# Designing a nanobody against a secretion system sorting domain protein

Our target is the secretion system C-terminal sorting domain-containing protein from the Bacteroidota/Chlorobiota group.

Target sequence, possibly a single domain of that protein: MKSNINGVLTEYKLGQNYPNPFNPSTKINFSLPERLFISLKIFNSLGEEIETLLNEEFEKGSYEYEWNAANLPSGIYFYKLQTDSFTETKKMILLK

Starting nanobody, numbered sequentially along the chain: QVQLQQSGGGLVQAGGSLRLSCAASGRTSSIKYVGWFRQAPGKEREFVGGILSTPSLTTYADSVRGRFTISRDDAKATVYLQMNSLKPEDTAVYYCATSSRSKPAQSASEFGIWGQGTQVTVSS

Modelled complex:
Amino acid sequence: MKSNINGVLTEYKLGQNYPNPFNPSTKINFSLPERLFISLKIFNSLGEEIETLLNEEFEKGSYEYEWNAANLPSGIYFYKLQTDSFTETKKMILLK
Amino acid sequence: QVQLQQSGGGLVQAGGSLRLSCAASGRTSSIKYVGWFRQAPGKEREFVGGILSTPSLTTYADSVRGRFTISRDDAKATVYLQMNSLKPEDTAVYYCATSSRSKPAQSASEFGIWGQGTQVTVSS
Repeated sequence: MKSNINGVLTEYKLGQNYPNPFNPSTKINFSLPERLFISLKIFNSLGEEIETLLNEEFEKGSYEYEWNAANLPSGIYFYKLQTDSFTETKKMILLK
Repeated sequence: QVQLQQSGGGLVQAGGSLRLSCAASGRTSSIKYVGWFRQAPGKEREFVGGILSTPSLTTYADSVRGRFTISRDDAKATVYLQMNSLKPEDTAVYYCATSSRSKPAQSASEFGIWGQGTQVTVSS
């Protein structure tokens, strides 16, 4: 059981986007346990990188990125949060 | 040449909601990041959350995550702090502030322009 009774905990997390499915905007939540260089990238269903949302150093904390995909076709997309020591990818569904 | 006018606030019962507004005037196109801070009596000013306009990114302090939401209306050059599920420990003077940097910031020293503050009081 993870304990957070001693105060605020910040750890690596990549949340499932919401809404999902979405049209045309969705929110991607993530958390960083320390000051880190991160990337947040979007891939299509063929695994091709189609957009880099974030690629810079961020302070410890919790973040919410609002992504607008109005110029993309409906389909399955992936978002990947990557640091030196943490990588996670999740699926999202754009339904126009 | 940017000025921030705050509005909203007041007295609310625990569990209630309030919405604070931070309306910018002047050279509003120079505003890149807007942060919210609060200061309770006898305490240091603390970061609550912030919103970056490009890319659209919000940040929240862990003590308010899930309860507070920051949004903006670009046509009105206004940023909002929606505070839900308020607790007595949320009682403070709330300030909005701006930074010209195109990245999130959490330290008060990184903000050059501050609103006048508005009192939020949460009764038990």

The structures and outcomes here are all model predictions, so experiments might show different effects on binding.

## L57->Q

We begin in the binder's CDR2, where L57 rests against the target's F30, F58, Y63 and Y65. The calculation disfavors glutamine here, and it cannot place the variant on the target with confidence. A polar amide is probably a poor partner for these aromatic rings, so we keep the starting nanobody as our working design.

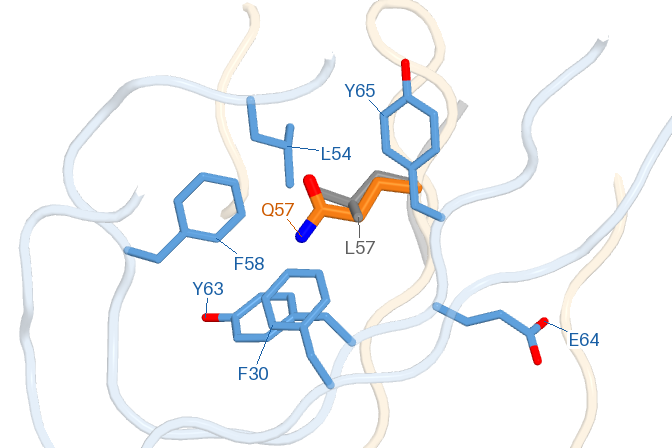
L57->Q laid onto the earlier pose near target F30, F58, Y63 and Y65, with the old side chain gray, the new one orange and the target blue. Only one of the repeated predictions is pictured each time, with dashes for its possible hydrogen bonds; some don't hold up in repeat predictions, and the text doesn't count them.

## L57->Y, T58->H and T59->A

Now the same leucine changes along with its CDR2 neighbors: T58, whose backbone bonds to that of target E64, and T59, which leans on target Y63. This variant is disfavored, and its pose is uncertain. Tyrosine may be too bulky, or alanine too small, but we cannot separate the mutations.

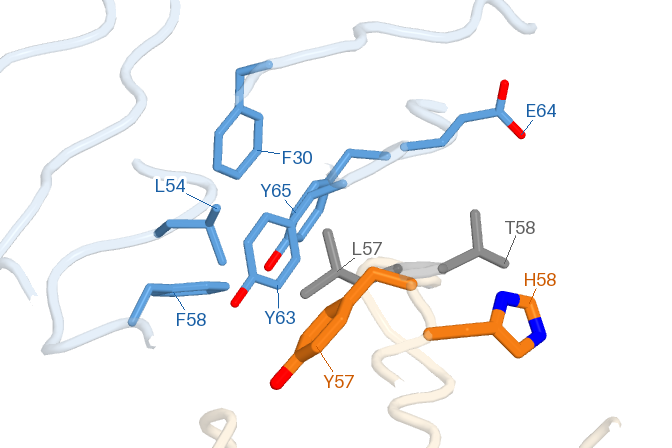
L57->Y and T58->H beside target F58, Y63, E64 and Y65.

## Q106->V

Over in CDR3, the binder's Q106 hydrogen-bonds to the backbone of target K60. With valine, the calculation shows no real preference, though it yields no reliable pose. A valine side chain cannot make that bond, so perhaps the bond matters little at this stage. We keep glutamine.

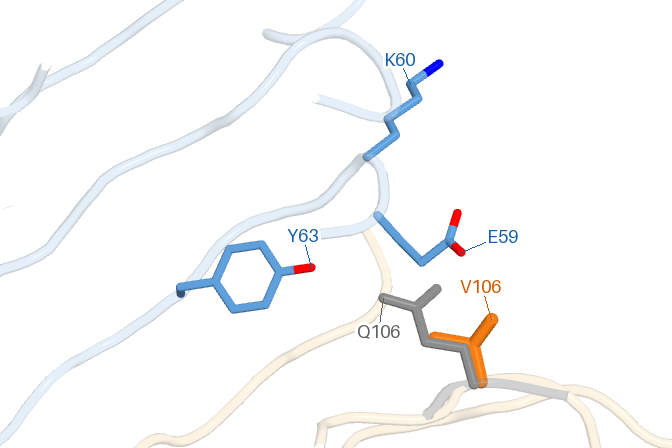
Q106->V near target E59, K60 and Y63.

## L57->G

What if binder L57, with its contacts to the target's aromatic patch, loses its side chain altogether? Glycine is disfavored by the calculation, and no clear binding mode emerges. It likely leaves the rings uncovered and loosens the loop.

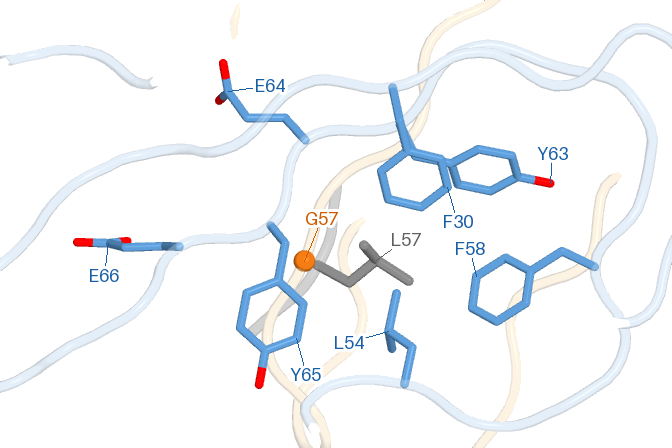
L57->G laid onto the earlier pose, with target F30, F58, Y63 and Y65.

## S56->L, L57->W and T59->A

Binder S56, in CDR2, pairs its backbone with target E66. Here it changes together with L57 on the aromatic patch and T59 against target Y63. The calculation disfavors the combination and leaves its placement unresolved. Tryptophan could crowd the patch, though either accompanying mutation might be responsible.

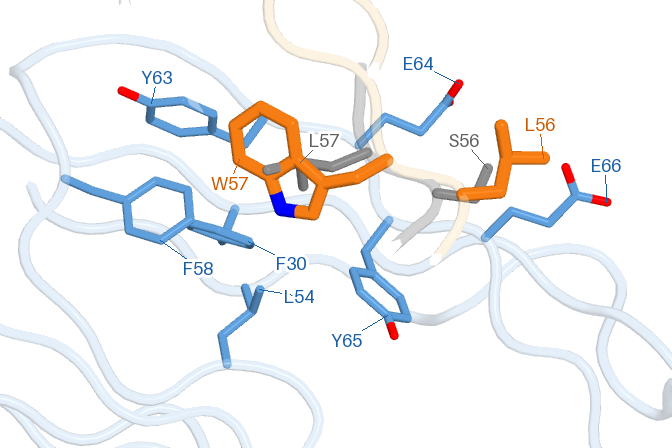
S56->L and L57->W near target F58, Y63, Y65 and E66.

## L57->I

This mutation swaps the binder leucine touching target F30, F58, Y63 and Y65 for its isomer. Isoleucine is favored, and it enters the working design.

I57 lets go of F30 but keeps the other rings, while binder T58 gains a further hydrogen bond to target E64. Notice that CDR2 runs along a target strand, backbone to backbone. Isoleucine branches at its beta carbon and suits an extended chain, so it may steady that pairing while remaining hydrophobic.

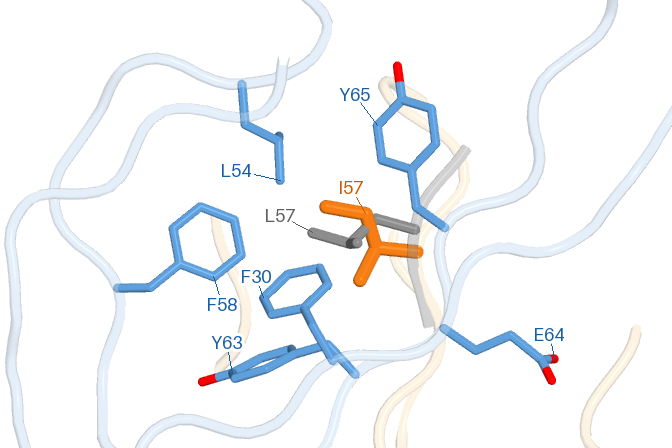
L57->I among target F30, F58, Y63, E64 and Y65.

## S56->I

Next door, binder S56 holds target E66 only through the backbone. The calculation strongly favors isoleucine, and we carry it forward.

The backbone bond survives, and the new side chain also lies against E66. Glutamate has a short hydrocarbon stem below its charge, which a nonpolar neighbor can cover. That contact, together with isoleucine's preference for strands, plausibly explains the gain.

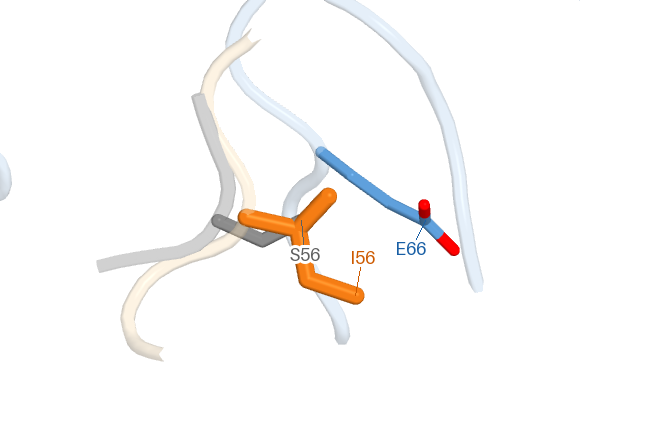
S56->I alongside target E66.

## P104->V, Q106->K and S107->R

Back in the binder's CDR3, P104 touches target F58 and Y63. Q106 now hydrogen-bonds to target Y63 as well as the K60 backbone, and S107 has no lasting contact. Together, these mutations are favored by the calculation, and all join the working design.

V104 retains only F58. K106 preserves both hydrogen bonds and also rests against Y63. R107 forms a salt bridge with target E59, although it comes close to the like charge of target R35. The longer, positive side chains seem to suit this end of the site, but no single mutation can claim the credit.

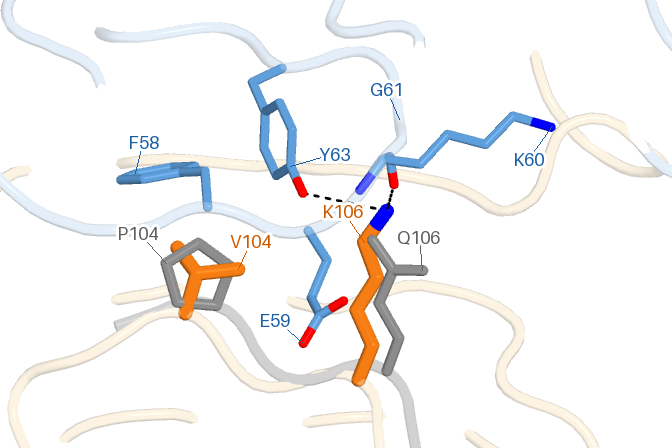
P104->V and Q106->K near target F58, E59, K60 and Y63.

## K103->E and R107->T

Both of these CDR3 mutations remove positive charge from the binder. K103 only grazes target E56, while R107 pairs with target E59 near R35. The variant is strongly disfavored.

Neither new residue keeps a stable contact. Binder T58 and D62 pick up hydrogen bonds to target E64 and T10, evidently without compensating. The lost salt bridge is one likely cost, and bringing a glutamate toward the acidic stretch around target E56 may be another.

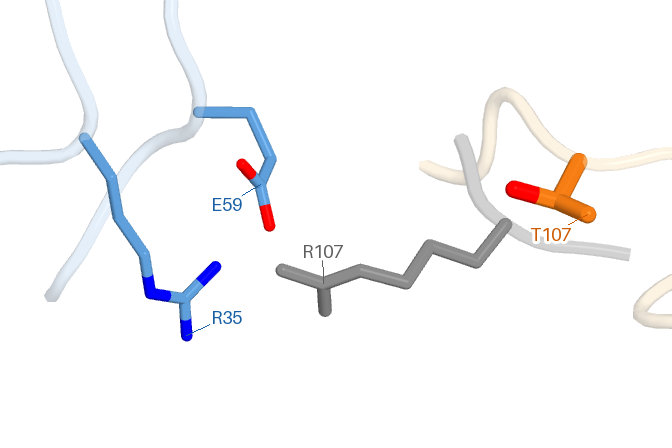
R107->T with target R35 and E59.

## I56->S and K103->R

Here binder I56, which bonds to and covers target E66, returns to serine, while binder K103, at the fringe of target E56, becomes arginine. The calculation strongly disfavors this pair and finds no dependable pose. Given what we saw at position 56 alone, the serine is the likelier cause, though arginine may contribute.

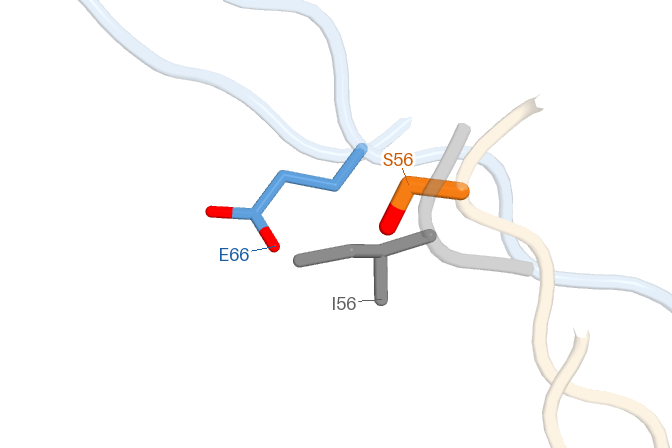
I56->S next to target E66.

## I56->G

This variant changes only binder I56, with its backbone and side-chain contacts to target E66. Glycine is heavily disfavored.

The backbone bond remains, but the side-chain contact disappears, and binder I57 loses touch with target Y63. So the hydrogen bond alone appears insufficient. The side chain at 56 probably helps hold its neighbor in position too.

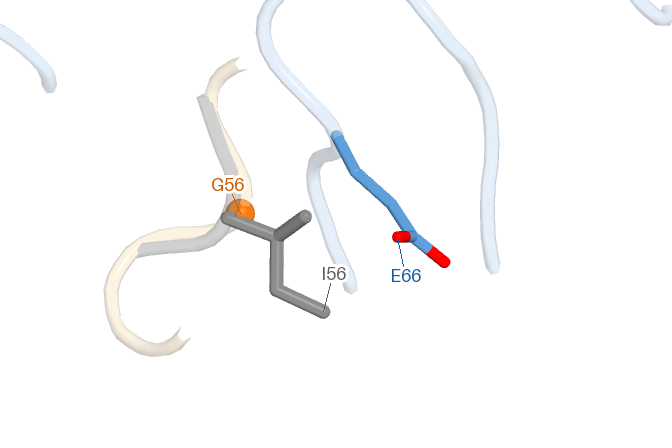
I56->G next to target E66.

## T59->I

In CDR2, binder T59 now hydrogen-bonds to the backbone of target S62 while leaning on Y63. The calculation disfavors isoleucine at this position.

I59 touches target G61 and Y63, but has no hydroxyl for the hydrogen bond. Elsewhere, binder Y60 pairs backbones with target S62, binder D62 forms a salt bridge with target K60, and binder K106 meets target E59. Meanwhile, binder V104 and K106 lose their packing against target F58 and Y63, respectively. Threonine's small, polar tip may be what keeps both loops well seated.

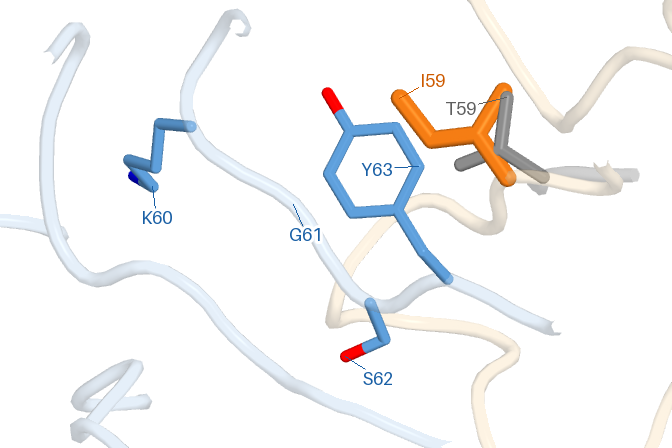
T59->I near target K60, G61, S62 and Y63.

## P55->F, V104->Y and K106->R

Binder P55, in CDR2, sits on target Y65. In CDR3, V104 touches target F58, and K106 engages the target's K60 backbone and Y63. Enlarging them all is strongly disfavored by the calculation, and the variant has no well-defined position on the target. The added rings may not fit, or the loop may miss its proline, but we cannot tell which.

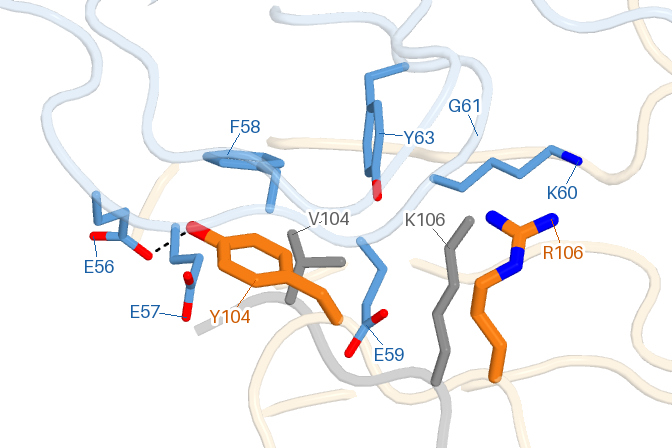
V104->Y and K106->R near target F58, E59, K60 and Y63.

## I57->K and R107->N

By this point, binder I57 lies against target Y63 and Y65, and binder R107 bridges to target E59. With lysine and asparagine in their places, we get a strongly disfavored variant that the model cannot confidently dock. Charge on the aromatic patch and removal of the salt bridge could each hurt.

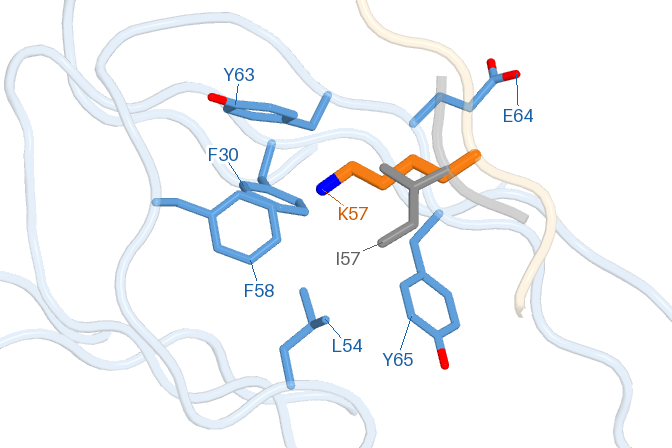
I57->K laid onto the earlier pose near target F58, Y63 and Y65.

## Y33->A and A108->E

Neither Y33 in the binder's CDR1 nor A108 in its CDR3 makes a persistent contact with the target. The calculation favors this pair of mutations, so the working design takes both.

The new residues also stay clear of the target, but binder V104 now reaches target Y63. The contacts do not really explain the result, and an indirect shift in CDR3 is only a guess.

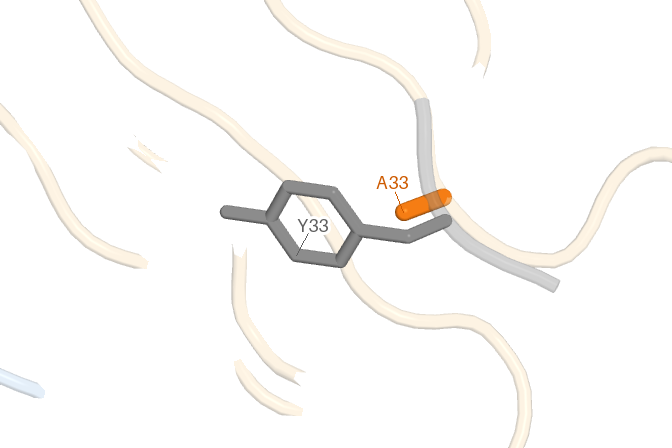
Y33->A, with no target residue close enough to draw.

## I57->L, T59->A and V104->I

These binder positions all meet target Y63. I57 also touches target Y65, T59 bonds to the target's S62 backbone, and V104 contacts target F58. This variant is strongly disfavored.

L57 adds F58 to its contacts, but A59 loses the hydrogen bond, and I104 merely brushes Y63. Binder Y60, D62 and K106 gain contacts with target S62, T10 and E59, respectively, to no avail. The result fits the earlier preferences for I57 and T59, although the blame cannot be divided.

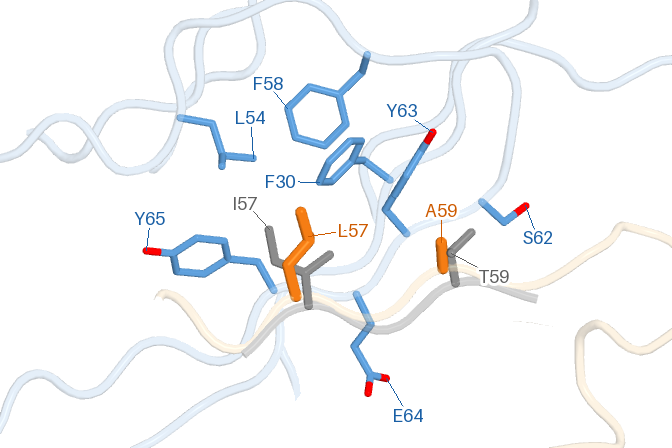
I57->L and T59->A near target F58, S62, Y63 and Y65.

## What this target wants from a binder

The best design overall carries Y33->A, S56->I, L57->I, P104->V, Q106->K, S107->R and A108->E. The calculation strongly favors it over the start and predicts its interface with confidence.

Its sequence is: QVQLQQSGGGLVQAGGSLRLSCAASGRTSSIKAVGWFRQAPGKEREFVGGILSTPIITTYADSVRGRFTISRDDAKATVYLQMNSLKPEDTAVYYCATSSRSKVAKRESEFGIWGQGTQVTVSS

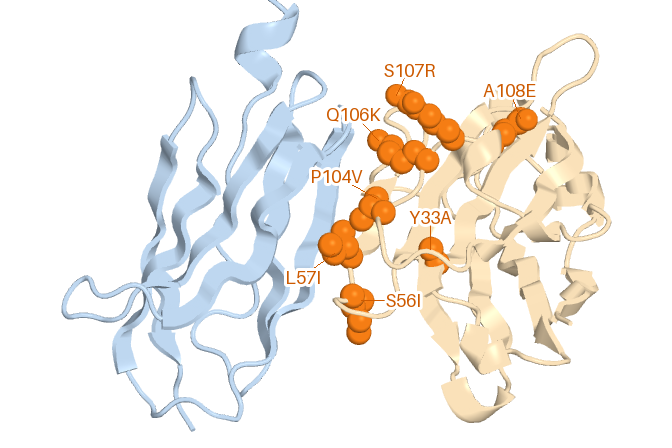
The final complex, with the target pale blue, the binder pale orange and side chains that differ from the start as orange spheres.

The predictions favor a CDR2 that runs along the target's strand, with binder positions 56 and 58 bonding to the backbones of target E66 and E64. The clearest preferences are for isoleucine, hydrophobic and beta-branched, at 56 and 57, covering target E66, Y63 and Y65. Threonine at 59 supplies a small polar group for the target's S62 backbone, and P55 remains on target Y65.

In CDR3, the favored combination has a compact nonpolar residue at 104 against target F58 and Y63, lysine at 106 reaching the target's K60 backbone, and arginine at 107 paired with target E59. These were introduced together, so their individual worth is less certain, as is that of binder A33 and E108.

The predictions argue against glycine or serine at binder position 56, glycine or glutamine at 57, and giving up the hydroxyl at 59. More tentatively, from combined mutations, they discourage charge at 57, large rings at 55, 57 or 104, and stripping positive charge from 103 and 107.